Nanobody mutations against a DUF4333 domain-containing protein

The target is a DUF4333 domain-containing protein: MRTSIIAASLVASALLSGCSSGNDDAATRTAERLHASLQAEDGSAACDLLSDDAQEQLAESGDSCESAVMDAGIPDTGRVVAVKVYGTAAQVRYDEDVVFLGEFSDGWKVTAAGCSPQADAPYDCQVQGG

The starting nanobody, numbered sequentially along its chain: QVQLVESGGGSVQAGGSLRLSCVASGDISDIFLMGWFRQAPGKEREGVAALEVDVGITYYADSVKGRFTVSLDNAKNTVYLQMNSLKPEDTALYYCAADPGFFIIPLNPDDYAYWGQGTQVTVSA

The predicted pose of the binder on its target:
């Protein structure tokens, strides 16, 4: 009888770390998709991952969001060092970047990227919006 | 709610050292930043040092860099301020503060939600 063996197989695979859920995972995936889009030189995909305010800020600084995001100077990422979520806001910290995200009705969006901390002023970010 | 209790203040002569402690209790799992602030008589409260709880990144006012060190003991939920080479200008009431927000300015006292009662530091010439 064929069936039993196949059913048993799926057992183990489903138990990998990928079965956990949470806002940490969703915010991280959005930040990773932004960096992947930039590496693929897909400015349109990168812009779709930004909040409306961040898109608007980029369009004001360049010809379009798609071209401006590619020229914003967002650094190549290393590995994720830390993720923190509080309410509808998240921070994903990489070796070379700090990315901020917000949860909106259509999902997590990047609200700031290319960020450096400052003691007496807001984060200095290459891309930011509300 | 978050409660913060400072200790370790006192009087020292210029050049001396003190170590301040701030014990945090309550709903502290969401705290992102903890910081030290001070207020001298007749002056506005100002930021001294701050620390991001999860990753340990530190911030210092220019007036204390190289002399003060902020640190955290997660097991005790305690942030410390080690103050070396103290000057009369460091005389103030020192406050511990904490905030869950990611977007605050680390040394801006107006951004912090939770505050301790303060501990006095007096540095005589």
């Amino acid at each position: 009888m064929r069936t039993s063996i196949i059913a048993a197989s799926l057992v183990a695979s489903a138990l990998l770390s990928g079965c956990s859920s949470g806002n940490d995972d969703a915010a991280t995936r959005t930040a990773e998709r932004l960096h992947a889009s930039l590496q693929a030189e897909d400015g349109s995909a990168a812009c779709d991952l930004l909040s409306d305010d961040a898109q608007e800020q980029l369009a004001e600084s360049g010809d379009s969001c798609e071209s401006a995001v590619m020229d914003a100077g967002i650094p190549d990422t290393g590995r994720v060092v830390a993720v923190k979520v509080y309410g509808t806001a998240a921070q994903v910290r990489y070796d070379e970047d700090v990315v901020f995200l917000g949860e909106f009705s259509d999902g997590w969006k990047v609200t700031a990227a290319g960020c450096s901390p400052q003691a007496d002023a807001p984060y200095d970010c290459q891309v930011q919006g509300g | 709610q978050v409660q913060l209790v400072e200790s370790g203040g006192g009087s020292v002569q210029a050049g001396g050292s003190l170590r301040l402690s701030c014990v945090a209790s309550g709903d502290i799992s969401d705290i992102f930043l903890m910081g030290w602030f001070r207020q001298a008589p007749g002056k506005e409260r100002e930021g001294v040092a701050a620390l991001e709880v999860d990753v340990g990144i530190t911030y210092y006012a220019d007036s204390v860099k190289g002399r003060f060190t902020v640190s955290l003991d997660n097991a005790k939920n305690t942030v410390y301020l080690q103050m070396n080479s103290l000057k009369p200008e460091d005389t103030a009431l020192y406050y511990c503060a904490a905030d869950p927000g990611f977007f605050i300015i680390p040394l801006n006292p107006d951004d912090y939600a939770y505050w301790g009662q303060g501990t006095q530091v007096t540095v005589s010439a």

Every structure and binding outcome here is a computed prediction, not a measurement.

The first mutant puts proline in place of Ile57, a CDR2 residue resting against the target's Arg93. The model suggests that this leaves affinity much higher than before. Pro57 meets target Pro117 instead, while target Lys84 trades its bonds to binder Ile31 and Asp54 for a salt bridge with Glu52 and a backbone hydrogen bond with Val53. Proline restricts the backbone, so it probably favors a loop shape that suits this surface. This becomes the working design.

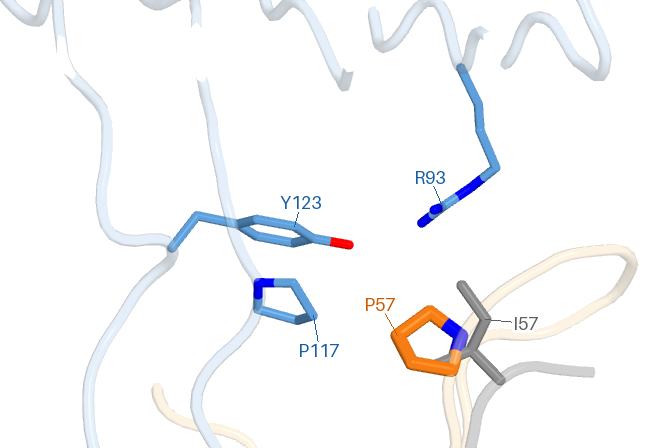
Proline (orange) in place of Ile57 (gray), with target Arg93, Pro117 and Tyr123 in blue. Here and below, any dashes link polar atoms that lie close in one sampled model; the description keeps to bonds found in a majority of the models.

Next come tyrosine in place of Glu52 and phenylalanine in place of Tyr59. Glu52 pairs with target Lys84 and Arg93 and hydrogen-bonds to Tyr123, while Tyr59 lies along target residues Pro117 to Ala119. Together the changes sharply decrease predicted affinity. No reliable bound structure emerges, but losing the negative charge between two basic residues is a likely cause.

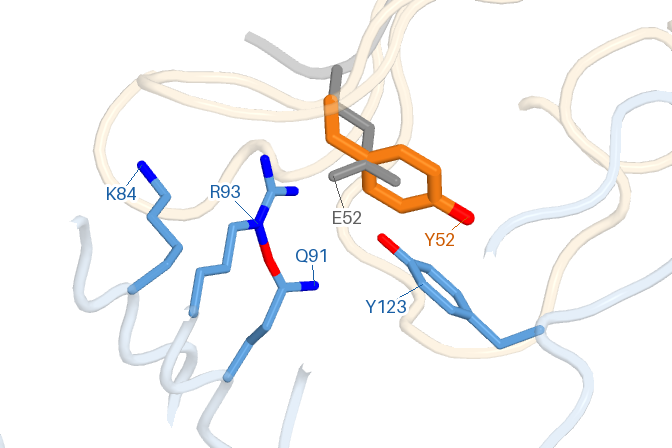
Tyrosine in place of Glu52, with target Lys84, Gln91, Arg93 and Tyr123.

Alanine in place of Gly56 is paired with tyrosine in place of Phe102. The glycine only grazes target Arg93, whereas the CDR3 phenylalanine nestles among target Lys84, Tyr86, Ala89, Ala90 and Phe100. The modelled interface is plausibly far less stable. The binder cannot be placed with confidence; perhaps the added hydroxyl is hard to bury, or the loop needs glycine's flexibility.

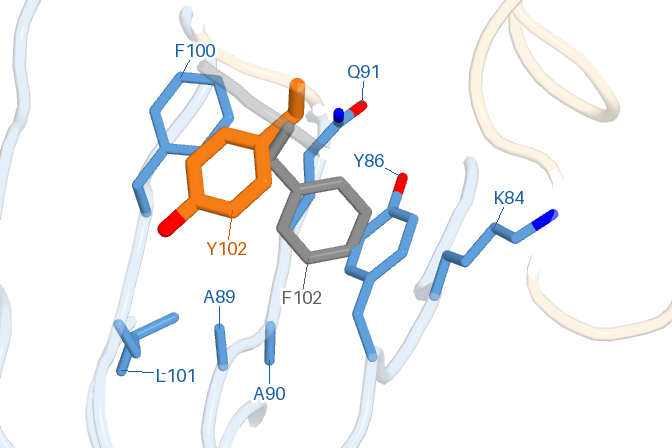
Tyrosine in place of Phe102, with target Lys84, Tyr86, Ala89, Ala90 and Phe100.

Another mutant has tyrosine in place of Phe32, which touches target Lys84 and Gln91, and methionine in place of binder Pro100, which touches target Tyr86. It is expected to bind more avidly than the working design. Tyr32 keeps the Lys84 contact and hydrogen-bonds to Gln91, and Met100 stays on Tyr86. Binder Phe102 and Phe103 also gain contacts with target Gln91 and Ala112, respectively. The new hydrogen bond, a more accommodating CDR3, or both could be responsible. Both mutations are carried forward.

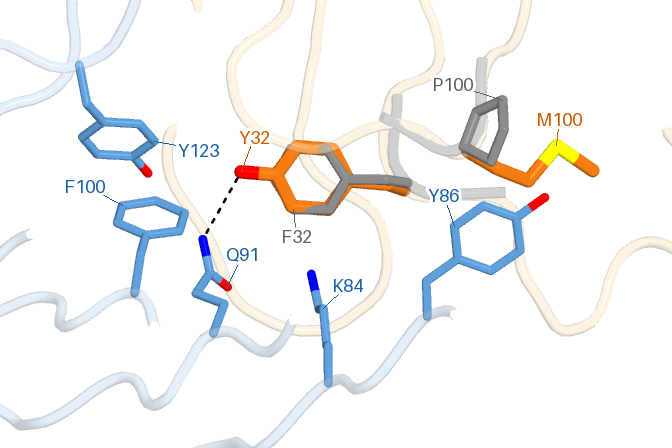
Tyrosine in place of Phe32 and methionine in place of Pro100, with target Lys84, Tyr86 and Gln91.

Valine in place of Tyr32 and proline in place of Tyr59 alter the rings that meet target Lys84 and Gln91 and the target loop at Pro117. The model suggests much lower affinity and gives no trustworthy complex. Both replacements are smaller and lack the hydroxyl, so lost packing and the lost bond to Gln91 are reasonable suspects.

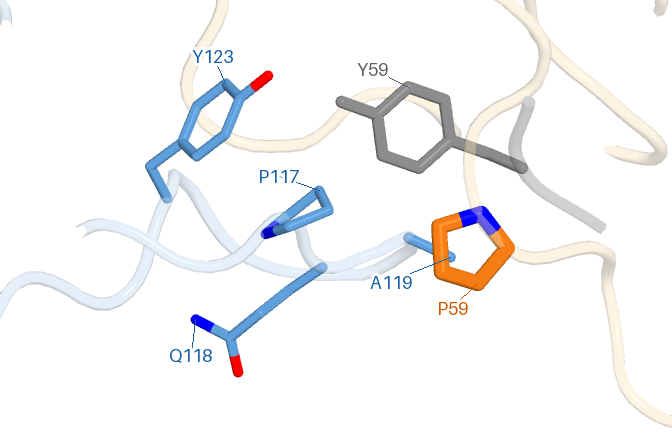
Proline in place of Tyr59, overlaid on the earlier pose, with target Pro117, Gln118 and Ala119.

Proline returns in place of Met100, beside target Tyr86, along with phenylalanine in place of Leu107, which touches target Ala119 and shares a backbone hydrogen bond with it. The changes decrease predicted affinity. Both positions keep their contacts and Phe107 adds target Asp120, but binder Phe102 loses target Phe100 and binder Phe103 loses target Ala112. Proline may hold CDR3 in a shape that seats these two rings less well. Neither mutation is kept.

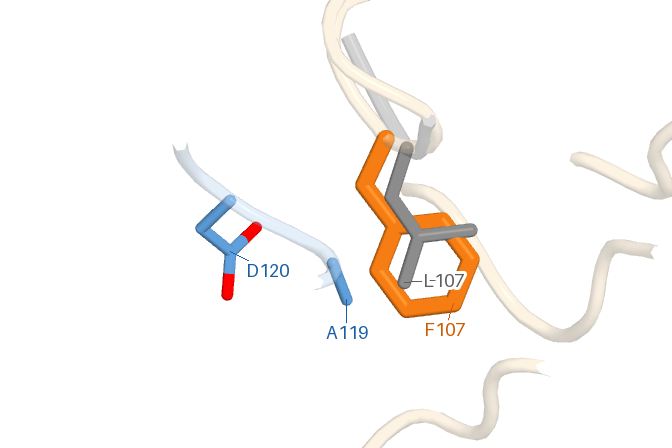
Phenylalanine in place of Leu107, with target Ala119 and Asp120.

Now take histidine in place of Tyr32, the partner of target Gln91, and tyrosine in place of Glu52, the partner of target Arg93 and Tyr123. The predicted interface is plausibly much less stable. Its geometry is uncertain, but tyrosine cannot reproduce the salt bridge, and the shorter histidine may not reach Gln91.

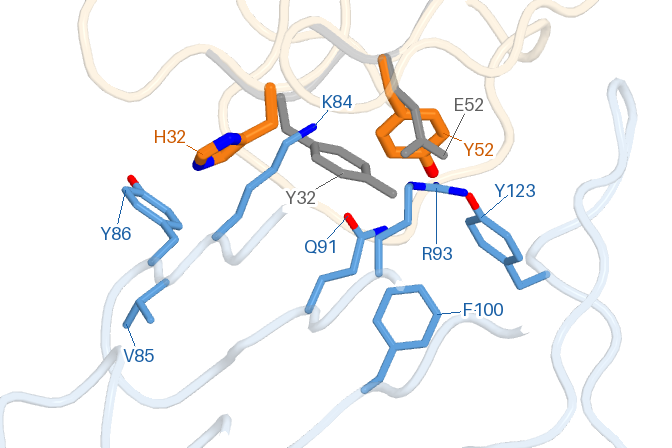
Histidine in place of Tyr32 and tyrosine in place of Glu52, overlaid on the earlier pose, with target Lys84, Gln91, Arg93 and Tyr123.

Methionine goes in place of Tyr59, on the target's Pro117 loop, and glutamate in place of Phe102, in the patch around target Ala89 and Phe100. This binder is expected to bind far less avidly than the working design. No dependable binding mode is found. Burying a carboxylate in a largely nonpolar patch is probably costly, though losing the ring at 59 may also count.

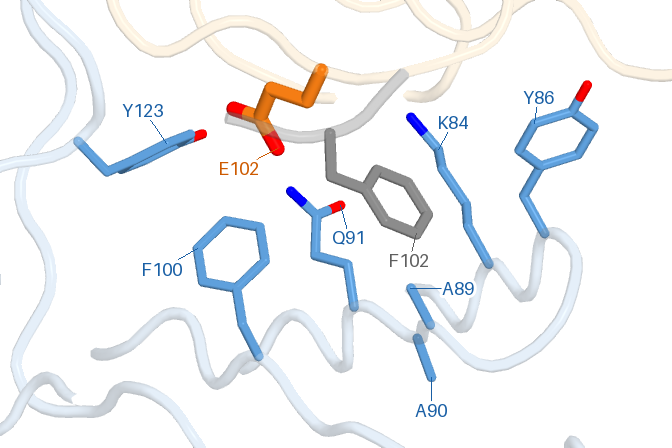
Glutamate in place of Phe102, overlaid on the earlier pose, with target Tyr86, Ala89, Ala90 and Phe100.

Tyrosine in place of Glu52, which holds target Arg93 and Tyr123, now accompanies aspartate in place of Pro57, which rests on target Pro117. The model puts affinity far lower than before and cannot settle on a complex. An acid at 57 apparently does not make up for removing both the original salt bridge and the proline.

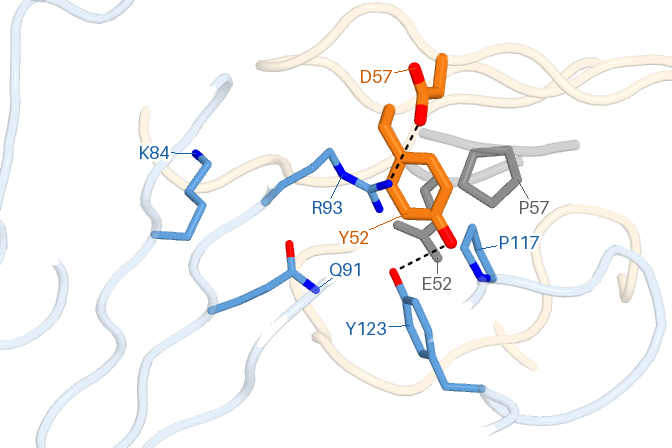
Tyrosine in place of Glu52 and aspartate in place of Pro57, with target Arg93, Pro117 and Tyr123.

The next mutant has asparagine in place of Glu52, opposite target Arg93, and alanine in place of Val55, which touches target Ala82 and makes a backbone hydrogen bond to Lys84. The pair greatly decreases computed affinity, leaving no reliable contacts to inspect. Asparagine is polar but shorter and uncharged, so charge or reach may matter at 52; alanine also offers less surface for packing.

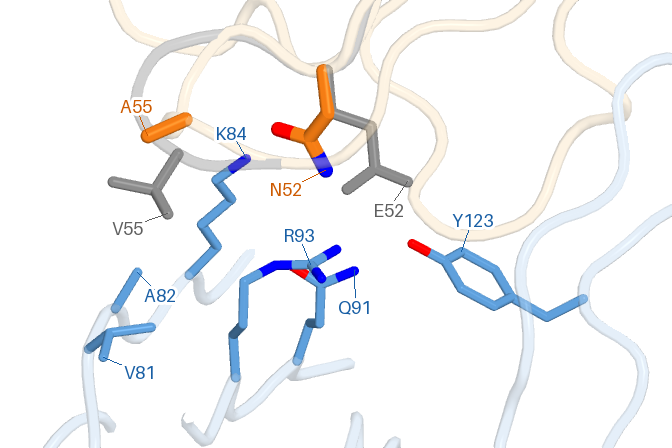
Asparagine in place of Glu52 and alanine in place of Val55, overlaid on the earlier pose, with target Ala82, Lys84, Arg93 and Tyr123.

Serine in place of Gly56, near target Arg93, comes with arginine in place of Phe102, which sits against target Tyr86, Phe100 and their neighbors. The modelled interface is plausibly far less stable, and the binder's position is unresolved. A flexible, charged side chain seems a poor substitute for the phenyl ring, although serine's share cannot be separated out.

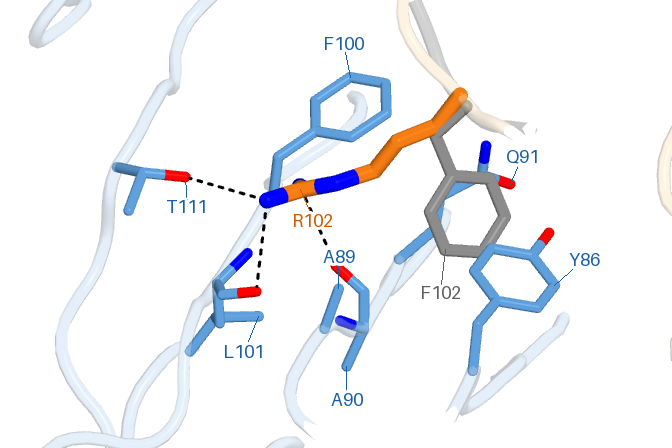
Arginine in place of Phe102, with target Tyr86, Ala89, Ala90, Gln91 and Phe100.

Alanine in place of Pro57, the contact for target Pro117, is tried alone. This binder is predicted to bind far less avidly than the working design. Ala57 makes no lasting contact, and the nanobody shifts. Its Ser29 and Ile31 gain backbone hydrogen bonds to target Lys84, but its Glu52, Phe103 and Pro106 lose packing against target Tyr123, Ala112 and Gln118, respectively. With both the larger isoleucine and the smaller alanine faring much worse than proline, the ring and its backbone constraint likely matter more than size.

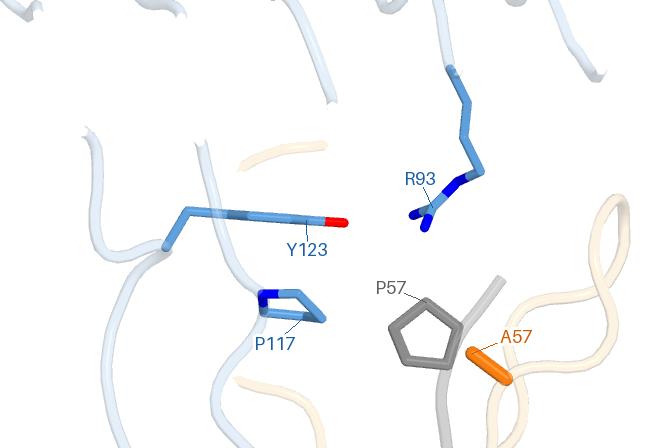
Alanine in place of Pro57, with target Arg93, Pro117 and Tyr123.

Glutamate in place of Gly56, at the fringe of target Arg93, is combined with tryptophan in place of Leu107, on target Ala119. The model suggests much lower affinity, with no convincing bound arrangement. Any attraction to Arg93 seems insufficient: position 56 may not tolerate a side chain, or tryptophan may be too bulky.

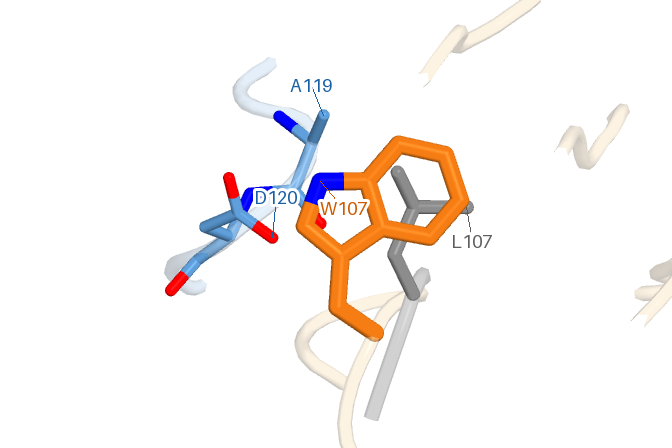
Tryptophan in place of Leu107, overlaid on the earlier pose, with target Ala119 and Asp120.

Glutamate in place of Asp99, which has no consistent target contact, is combined with phenylalanine in place of Leu107, on target Ala119. These changes increase predicted affinity, and both join the working design. Glu99 still makes no steady contact and Phe107 keeps leucine's packing and backbone bond, so the contacts do not explain the gain. The result does make proline at 100 the likelier culprit in the earlier Phe107 mutant.

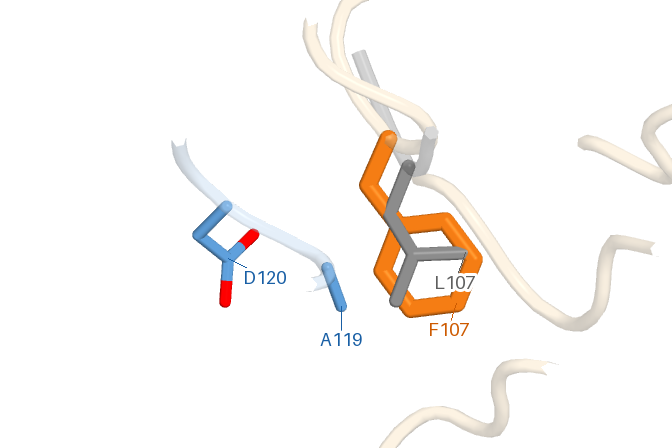
Phenylalanine in place of Leu107, with target Ala119 and Asp120.

Aspartate goes in place of Val55, now against target Val81 and Ala82, and tyrosine in place of Phe102, in the patch around target Ala89 and Phe100. The predicted interface is plausibly much less stable, with no well-defined complex. Each mutation adds polarity at a largely nonpolar contact, and either could account for the loss.

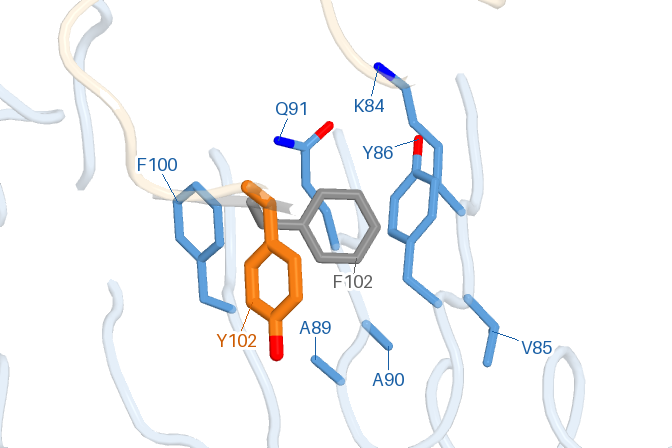
Tyrosine in place of Phe102, with target Val85, Tyr86, Ala89, Ala90 and Phe100.

Aspartate in place of Tyr32, which meets target Lys84 and Gln91, comes with proline in place of Gly56, which brushes target Arg93. This binder is expected to bind far less avidly than the working design. Asp32 gains a salt bridge to target Lys84 and a hydrogen bond to Tyr86, while Pro56 still only brushes Arg93. The nanobody shifts, however: its Asp30 and Met100 leave target Tyr86, and its Phe103 leaves target Ala112. The new bonds apparently fail to repay the lost packing or possible loop strain.

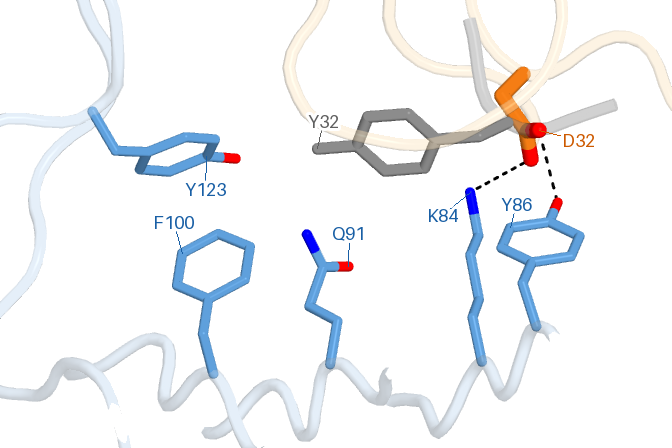
Aspartate in place of Tyr32, with target Lys84, Tyr86 and Gln91.

The best design overall has tyrosine in place of Phe32, proline in place of Ile57, glutamate in place of Asp99, methionine in place of Pro100 and phenylalanine in place of Leu107. Its interface is confidently modelled, and it is predicted to bind far better than the starting nanobody.

Its sequence: QVQLVESGGGSVQAGGSLRLSCVASGDISDIYLMGWFRQAPGKEREGVAALEVDVGPTYYADSVKGRFTVSLDNAKNTVYLQMNSLKPEDTALYYCAAEMGFFIIPFNPDDYAYWGQGTQVTVSA

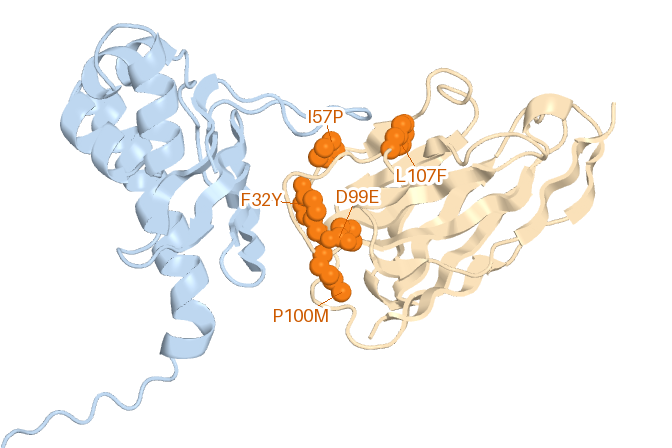
The whole final complex, with the target pale blue, the binder pale orange and the mutated side chains as orange spheres.

In CDR2, the predictions favor proline at 57 against target Pro117, the only preference isolated by single mutations. Paired mutations point to glutamate at 52 for target Arg93 and Tyr123, a nonpolar valine at 55 for target Val81 and Ala82, glycine at 56, and tyrosine at 59 along the target's Pro117 loop. Elsewhere they favor tyrosine at 32 bonding to target Gln91, together with methionine at 100 on target Tyr86, and phenylalanine at 102 in the patch around target Ala89 and Phe100. Binder Phe103, Ile105 and Pro106 add packing but are untested, and phenylalanine at 107, backbone-bonded to target Ala119, is favored alongside glutamate at 99. The predictions argue against removing the acid at 52, adding polarity at 55 or 102, replacing Gly56 or Pro57, and trading established packing for a new salt bridge.